The target is a Spx/MgsR family transcriptional regulator from Helicobacter: MKKCAKIYGIRNCGSVQKALKFLELANVRYDFIDFKLNPPSQADITRWCEIFGIESLLNSKGMTYKKLGLGKQNLNLEDKLKQIEQHPTLIKRPIIEIYETLDTKQPKEFLIGFDETKYKATFSDS
The starting binder is a nanobody, a single antibody domain: EVQLVESGGGVVQPGGSLRLSCVASRINYRIYAVAWYRQTPGNQRDWLATILFLGTPNYADSVKGRFTVSRDNAKNTVYLQMNSLRPEDTALYYCRDGRYGYWGQGTLVTVSS

Modelled complex:
Amino acid sequence: MKKCAKIYGIRNCGSVQKALKFLELANVRYDFIDFKLNPPSQADITRWCEIFGIESLLNSKGMTYKKLGLGKQNLNLEDKLKQIEQHPTLIKRPIIEIYETLDTKQPKEFLIGFDETKYKATFSDS
Amino acid sequence: EVQLVESGGGVVQPGGSLRLSCVASRINYRIYAVAWYRQTPGNQRDWLATILFLGTPNYADSVKGRFTVSRDNAKNTVYLQMNSLRPEDTALYYCRDGRYGYWGQGTLVTVSS
Repeated sequence: MKKCAKIYGIRNCGSVQKALKFLELANVRYDFIDFKLNPPSQADITRWCEIFGIESLLNSKGMTYKKLGLGKQNLNLEDKLKQIEQHPTLIKRPIIEIYETLDTKQPKEFLIGFDETKYKATFSDS
Repeated sequence: EVQLVESGGGVVQPGGSLRLSCVASRINYRIYAVAWYRQTPGNQRDWLATILFLGTPNYADSVKGRFTVSRDNAKNTVYLQMNSLRPEDTALYYCRDGRYGYWGQGTLVTVSS
């Protein structure tokens, strides 16, 4: 049974490009959702925080994180979520949600970032 | 390296119940979303249920009404309660999160009279 996916990120990001190439070669059906064209809502960000945790969601090694000085601030969770909403480039990419079909309301599996070993473990059995 | 570790499997009669547990192999690893799977020999792993950090569940149709996923975040533990067990529920059961995504050894559930 083939898996269907939504992949979120920024198209020019190297990790996103690697993930897209992997999905194409594995014949995975997907929709790409560009953060710059379709910025994530507060509800999206909160849901992803429930899935991955705030520290895994933040791109702490990225330029936006460094320019905003977030490592030097003692932000609580709510403030971090507000920063992400204002600056979507803070989100680690890609985010992948895996569905039975793309019409299904609830995804069954989730991935964050690109990791070829994890992608093989996720997509090669389905 | 962090793994999620399954436990609570065993042998049970048809109609019985078991509760499986899923914990992290490292003390300071906070468990967020977890998905449960099972696998019989020669077959692909089947998705059973997913639970988000605040407790929202999602179930495969094959187990709705018999299995319940839950969590105790103070104990950093996710559970799979399995009721009304049948011989076809005999399988190796796994829990998995999306951050590290590797398969552990699983916990064996055997349903037989």

Residues are numbered sequentially along each chain, not by an antibody scheme. Structures and outcomes alike are computed, not measured: the effects below are likely but unverified predictions of a structural model.

The site combines a helical stretch of the target around Glu50, Ile51 and Phe52 with a strand running through Lys108, Glu109 and Phe110. It offers greasy surface ringed by charge. In the starting binder, Tyr32 and Ala33 (CDR1) and Leu52, Phe53 and Leu54 (CDR2) meet the helix. Framework Trp47 lies against target Lys108, and Arg96 (CDR3) forms a salt bridge with target Glu109.

Each trial edits the parent sequence, meaning the best design so far. An edit predicted to improve binding is carried forward; any other is dropped.

## Trial 1: CDR1, CDR2 and CDR3 together

What is the predicted binding verdict on Ala33Lys, Leu54Ser, Gly98Ser and Gly101Glu, made together?

Result: Unfavorable: much weaker predicted binding. In the parent sequence, Ala33 rests on target Ile51 and pairs with it backbone to backbone, while Leu54 covers target Glu50. With the edits, the model finds no placement it trusts. Putting charge and polarity where small or greasy residues sat may be the cause, but the four edits cannot be separated.

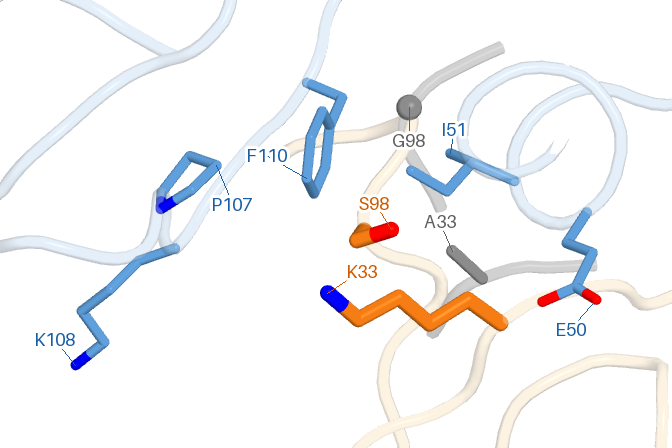
Ala33Lys and Gly98Ser, with the old side chains gray, the new ones orange and target residues Glu50, Ile51, Pro107, Lys108 and Phe110 blue. The close-ups each come from a single predicted structure, whose polar contacts are dashed; only those that persist from model to model count as bonds in the text.

## Trial 2: CDR1 position 32

In which direction does Tyr32Leu push predicted binding?

Result: Downward, by a large margin. Tyr32 lies across target Glu50, Phe52 and Gly53; with leucine, the binder has no reliable predicted position. Leucine is still greasy but has no aromatic ring, so the ring is probably what this spot uses beside Phe52.

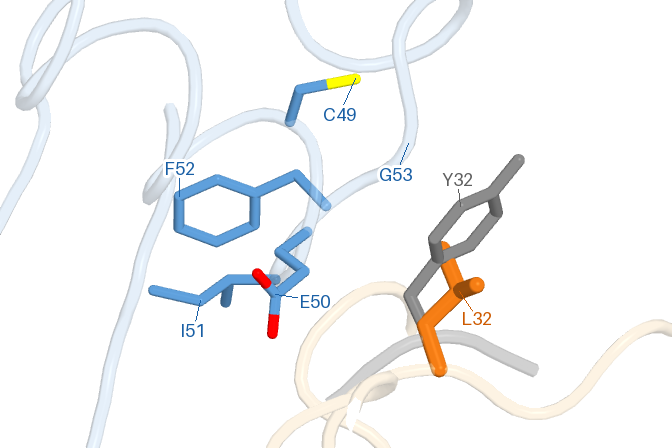
Tyr32Leu near target residues Cys49, Glu50, Ile51, Phe52 and Gly53.

## Trial 3: four more edits across the loops

Up, down or flat: where does predicted binding go after Ala33Ser (CDR1), Leu52Phe (CDR2), and Tyr100Gln and Gly101Phe (CDR3)?

Result: Down, and far down. Leu52 touches target Glu50 and Phe110 in the parent sequence, and Ala33 sits on target Ile51. Tyr100 and Gly101 only graze the target. The variant's pose is too uncertain to read. Two of the edits bring in bulky rings, which may crowd the interface, though no single edit can be blamed.

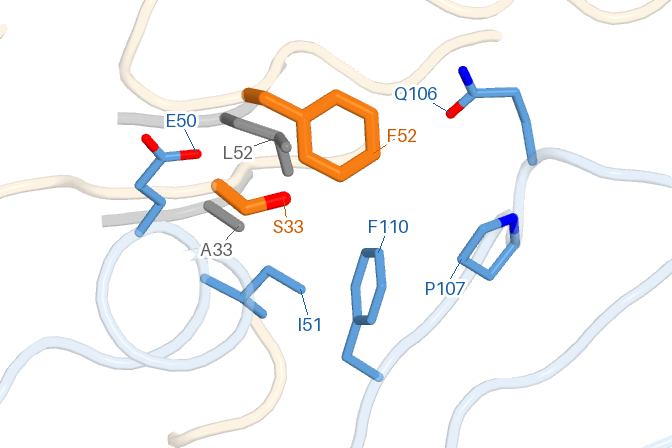
Leu52Phe and Ala33Ser near target residues Glu50, Ile51, Gln106, Pro107 and Phe110.

## Trial 4: CDR2 position 58 with three CDR3 positions

Can the variant with Asn58Glu, Gly98Leu, Tyr100Asn and Gly101Gln out-bind the parent sequence?

Result: Yes, it is predicted to. The binder shifts on the target. Leu98 now lies against target Phe110 and pairs with it backbone to backbone, where Gly98 made only slight contact. Gln101 hydrogen-bonds to target Thr122. Glu58 gives up Asn58's hydrogen bond to the backbone of Pro107, and hydrogen bonds from Ala33, Tyr37 and Thr50 are lost too. Greasy contact with Phe110 may help repay those losses, but the edits came as a set. All four join the parent sequence.

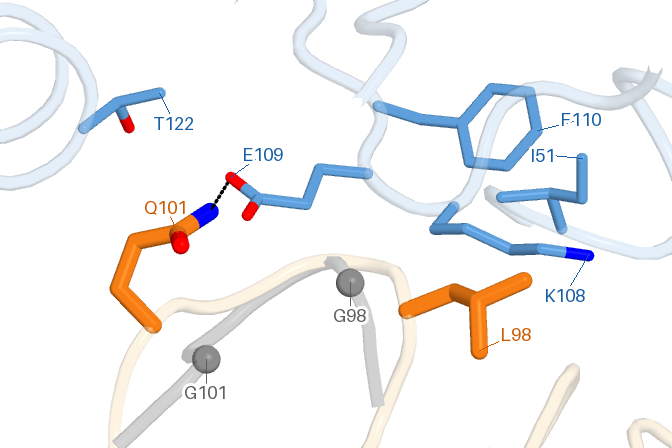
Gly98Leu and Gly101Gln, with the old binder laid onto the new pose, near target residues Ile51, Lys108, Glu109, Phe110 and Thr122.

## Trial 5: CDR1, CDR2 and CDR3 again

What is the predicted binding verdict on Tyr32Asn, Leu52Phe, Phe53Val and Gln101Leu as a group?

Result: Unfavorable: much weaker predicted binding. Tyr32, Leu52 and Phe53 all meet the target's helix around Glu50, and Gln101 holds Thr122. After the edits, the model cannot place the binder with confidence. Tyr32Asn removes an aromatic ring and Gln101Leu a hydrogen-bonding group; either could contribute, and the group does not say which matters more.

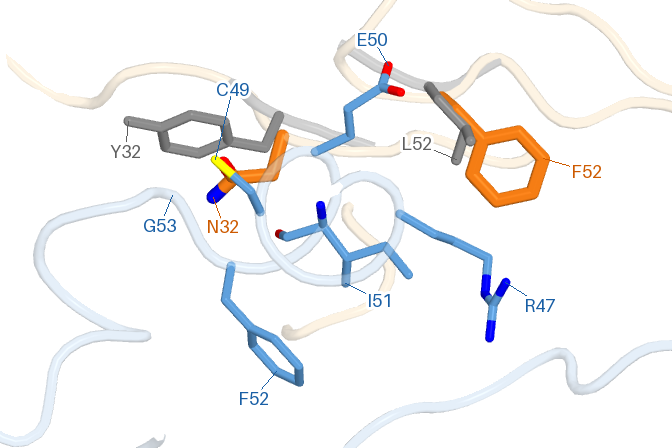
Tyr32Asn and Leu52Phe, with the variant laid onto the earlier design's pose, near target residues Arg47, Cys49, Glu50, Ile51, Phe52 and Gly53.

## Trial 6: CDR1 position 31

In which direction does Ile31Leu push predicted binding?

Result: Upward, by a large margin. Yet neither isoleucine nor leucine makes steady contact with the target here, so the contacts do not explain the gain. An indirect effect on the neighboring CDR1 residues is possible, but nothing shows it. Leu31 joins the parent sequence.

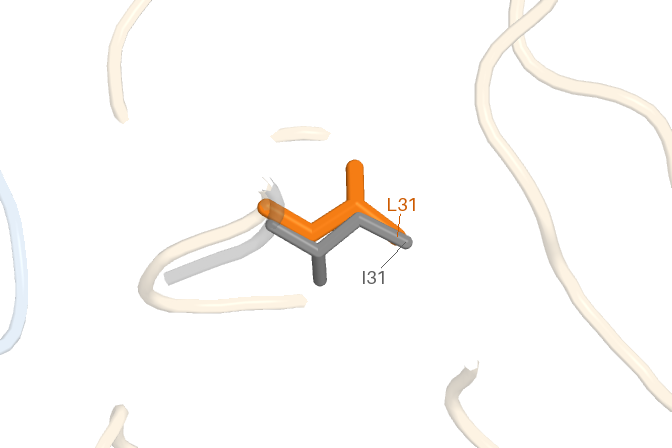
Ile31Leu, with no target residue close enough to be drawn.

## Trial 7: CDR2 position 52

Up, down or flat: where does predicted binding go after Leu52Val?

Result: Down, by a large margin. Val52 still rests on target Glu50, as Leu52 does. Around it, Ala33's backbone pairing moves from Glu50 to Ile51, and Leu54 no longer lies against Glu50. Valine is smaller than leucine, so it may fill this spot less well, though these modest changes hardly account for so large a drop.

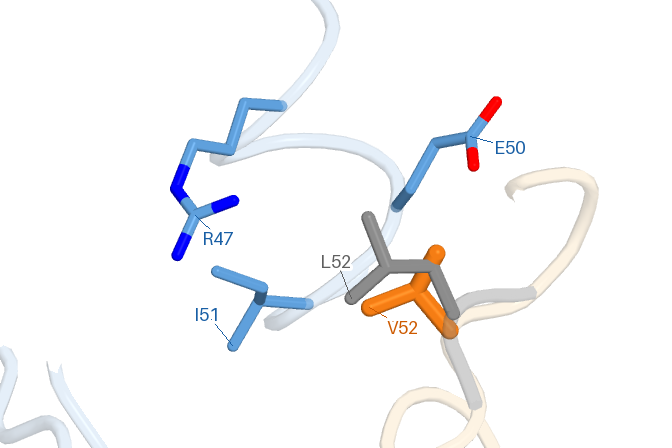
Leu52Val near target residues Arg47, Glu50 and Ile51.

## Trial 8: position 52 with a charge

Can the Leu52Lys variant out-bind the parent sequence?

Result: No, it is predicted to fall far short. Leu52 lies on target Glu50, and lysine's positive charge might seem a good match for that acid. Instead, the model loses its confident pose. The opposite charge apparently does not make up for the lost greasy side chain.

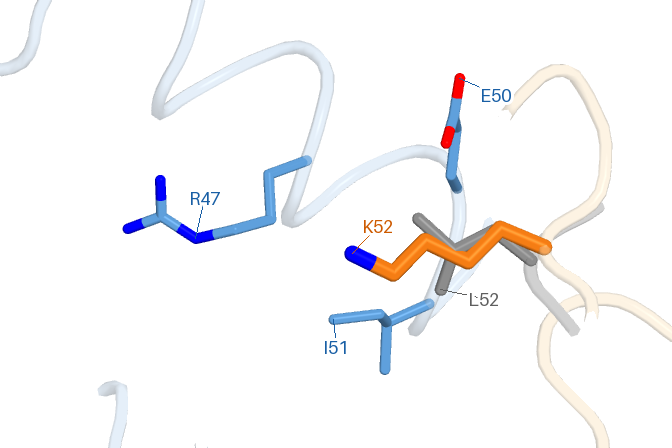
Leu52Lys near target residues Arg47, Glu50 and Ile51.

## Trial 9: CDR3 position 99

What is the predicted binding verdict on Arg99Leu?

Result: Unfavorable: much weaker predicted binding. Arg99 lies against target Phe52, and the leucine variant has no dependable pose. A greasy side chain beside a phenylalanine looks reasonable on paper, so the contacts alone do not explain this result.

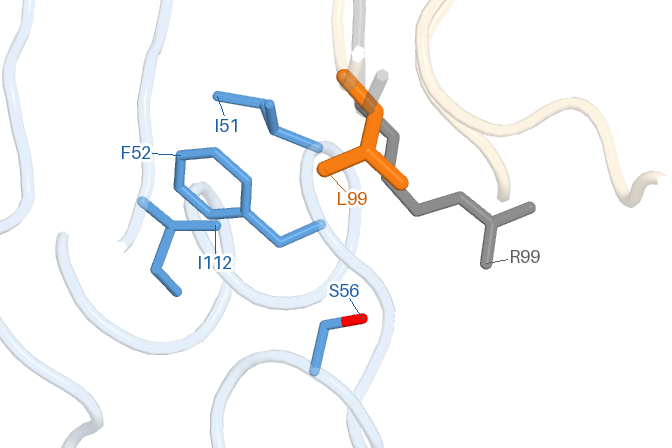
Arg99Leu near target residues Ile51, Phe52, Ser56 and Ile112.

## Trial 10: CDR2 and CDR3 in combination

In which direction do Leu52Tyr, Glu58His, Leu98Trp and Gln101Arg together push predicted binding?

Result: Downward, by a large margin. In the parent sequence, Glu58 now forms a salt bridge with target Lys108, Leu98 covers target Phe110, and Gln101 hydrogen-bonds to the backbone of Phe110. No trustworthy pose survives the edits. Histidine cannot supply glutamate's negative charge opposite Lys108, which may be part of the loss, but the four edits remain entangled.

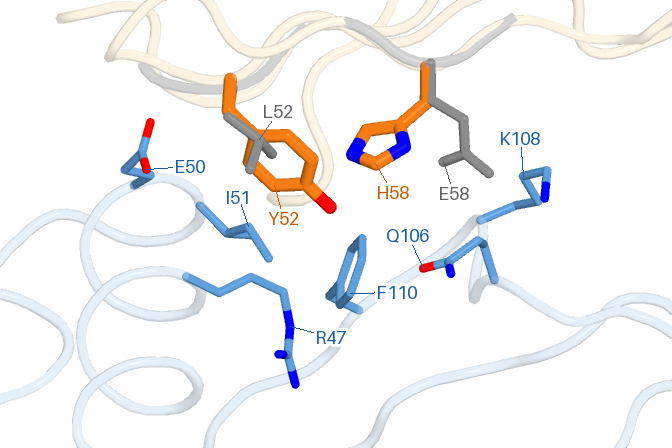
Leu52Tyr and Glu58His, with the variant laid onto the earlier design's pose, near target residues Arg47, Glu50, Ile51, Gln106, Lys108 and Phe110.

## Trial 11: CDR2 position 55

Up, down or flat: where does predicted binding go after Gly55Asp?

Result: Down, and steeply. Gly55 just brushes target Glu50. Aspartate brings a second negative charge close to that acid, and repulsion between the two is a likely reason the model can no longer settle the binder.

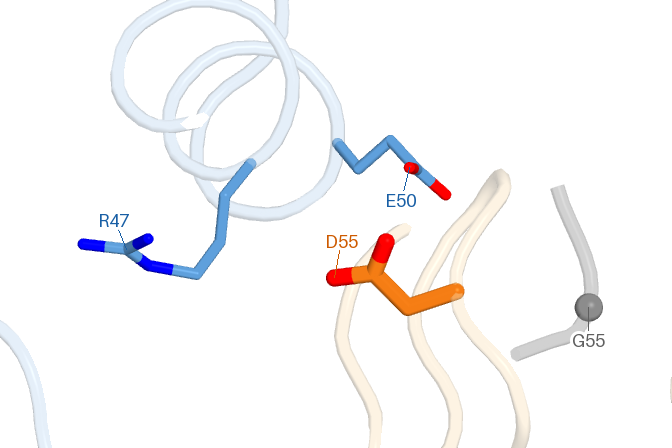
Gly55Asp, with the variant laid onto the earlier design's pose, near target residues Arg47 and Glu50.

## Trial 12: position 52 with a close relative

Can the Leu52Ile variant out-bind the parent sequence?

Result: No, it is predicted to fall far short. Leu52's place on target Glu50 is lost along with any confident pose. Isoleucine has the same atoms as leucine, differently branched, so side-chain shape, not just greasiness, seems to matter here.

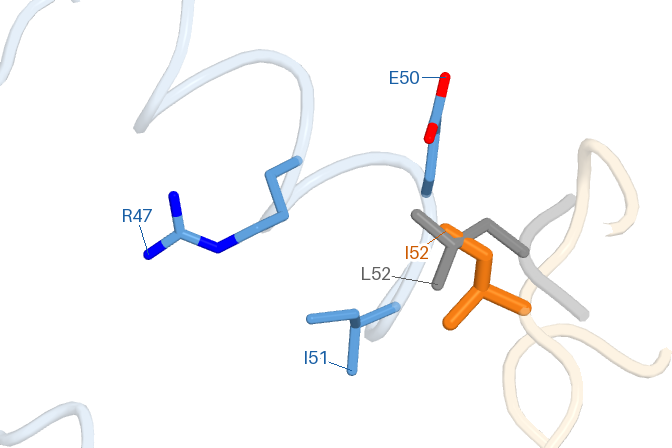
Leu52Ile near target residues Arg47, Glu50 and Ile51.

## Trial 13: position 99 with a ring

What is the predicted binding verdict on Arg99Phe?

Result: Unfavorable: much weaker predicted binding. Arg99's contact with target Phe52 gives way to an unreliable pose. Phenylalanine could in principle stack on Phe52, but after Arg99Leu this is the second large greasy side chain to do badly here. Greasiness alone does not seem to be enough.

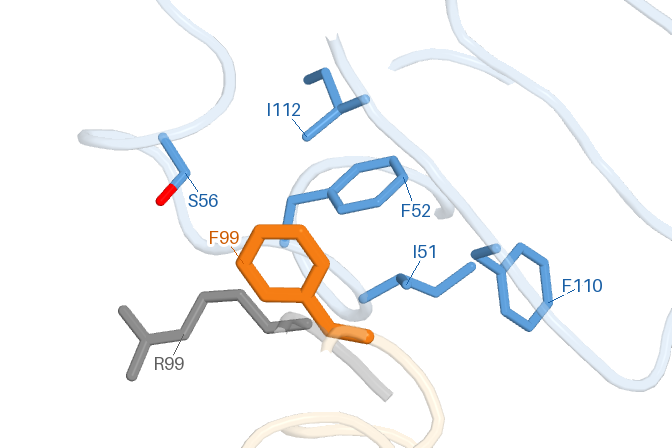
Arg99Phe near target residues Ile51, Phe52, Ser56, Phe110 and Ile112.

## Trial 14: position 32 on its own

In which direction does Tyr32Asn push predicted binding?

Result: Downward, by a large margin. Tyr32 covers target Glu50, Phe52 and Gly53, and asparagine leaves the model without a confident pose. Like leucine in Trial 2, asparagine has no aromatic ring. This edit also appeared in Trial 5; here it is harmful by itself.

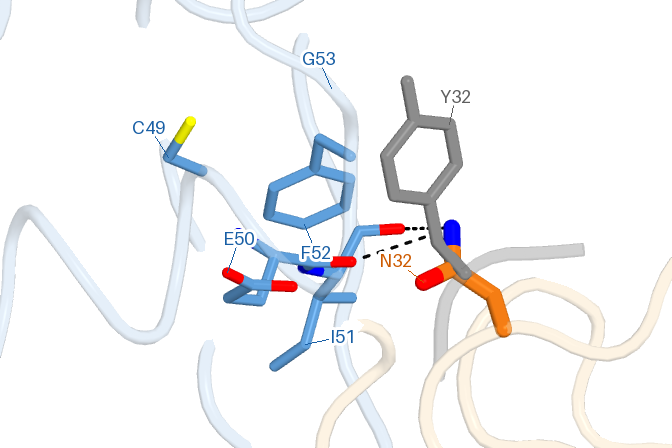
Tyr32Asn near target residues Cys49, Glu50, Ile51, Phe52 and Gly53.

## Trial 15: position 99 made small

Up, down or flat: where does predicted binding go after Arg99Ala?

Result: Up, by a clear margin. Ala99 still rests on target Phe52, although Tyr32 gives up its contact with Glu50. Arginine, leucine and phenylalanine are all much larger, so a compact residue probably suits this spot best. Ala99 joins the parent sequence.

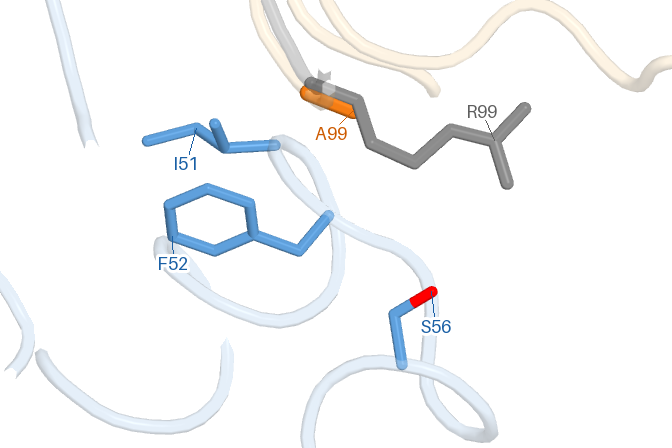
Arg99Ala near target residues Ile51, Phe52 and Ser56.

## Trial 16: CDR3 position 96

Can the Arg96Lys variant out-bind the parent sequence?

Result: No, it is predicted to tie. Arg96 forms a salt bridge with target Glu109, and so does Lys96. Both carry a positive charge, which is probably what counts here. The parent sequence keeps Arg96.

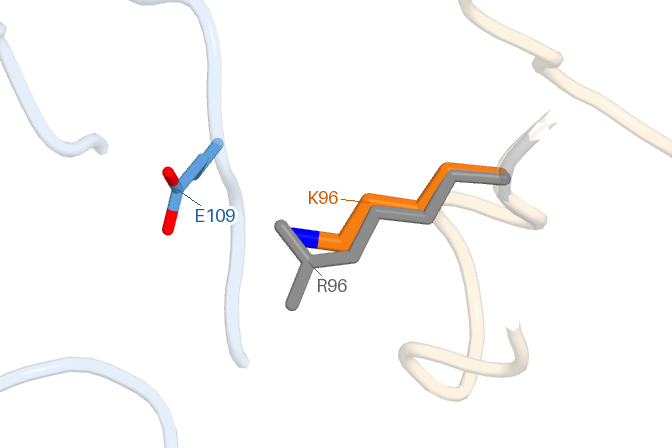
Arg96Lys near target residue Glu109.

## The best design

The best design is the parent sequence from Trial 15, with Ile31Leu, Asn58Glu, Gly98Leu, Arg99Ala, Tyr100Asn and Gly101Gln. It is predicted to bind far better than the starting binder, in a confident pose: EVQLVESGGGVVQPGGSLRLSCVASRINYRLYAVAWYRQTPGNQRDWLATILFLGTPEYADSVKGRFTVSRDNAKNTVYLQMNSLRPEDTALYYCRDLANQYWGQGTLVTVSS

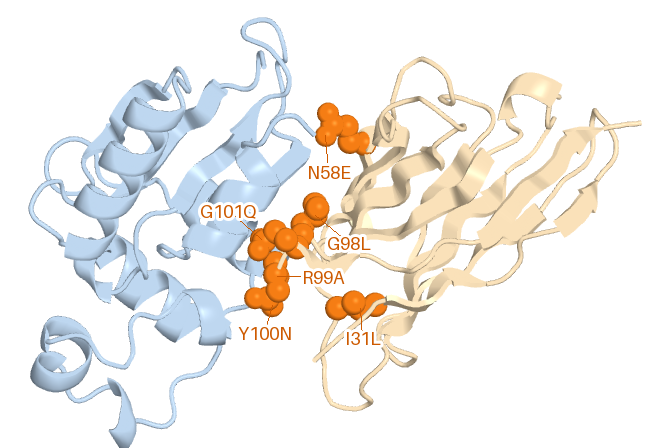
The whole final complex, with the target pale blue, the binder pale orange and the side chains that differ from the start shown as orange spheres.

## What this target wants from a binder

The predictions favor an aromatic tyrosine at binder position 32, over the target's Ile51, Phe52 and Gly53; leucine and asparagine both fail there alone. Position 52, on target Glu50, wants leucine itself: valine, isoleucine and lysine each fail singly, and phenylalanine and tyrosine fail within groups. Position 99, against target Phe52, favors small alanine over arginine, leucine or phenylalanine.

Position 96 needs a positive charge for target Glu109, and arginine and lysine serve equally. An acid at 58 opposite Lys108, a leucine at 98 on Phe110 and a glutamine at 101 look useful, but they arrived together, so their separate worth is unproven. Leucine at 31 helps for reasons the contacts do not show.

What to avoid is negative charge near target Glu50, as Gly55Asp suggests. Replacing small Ala33 or greasy Leu54 also looks risky, though those edits were tried only in groups.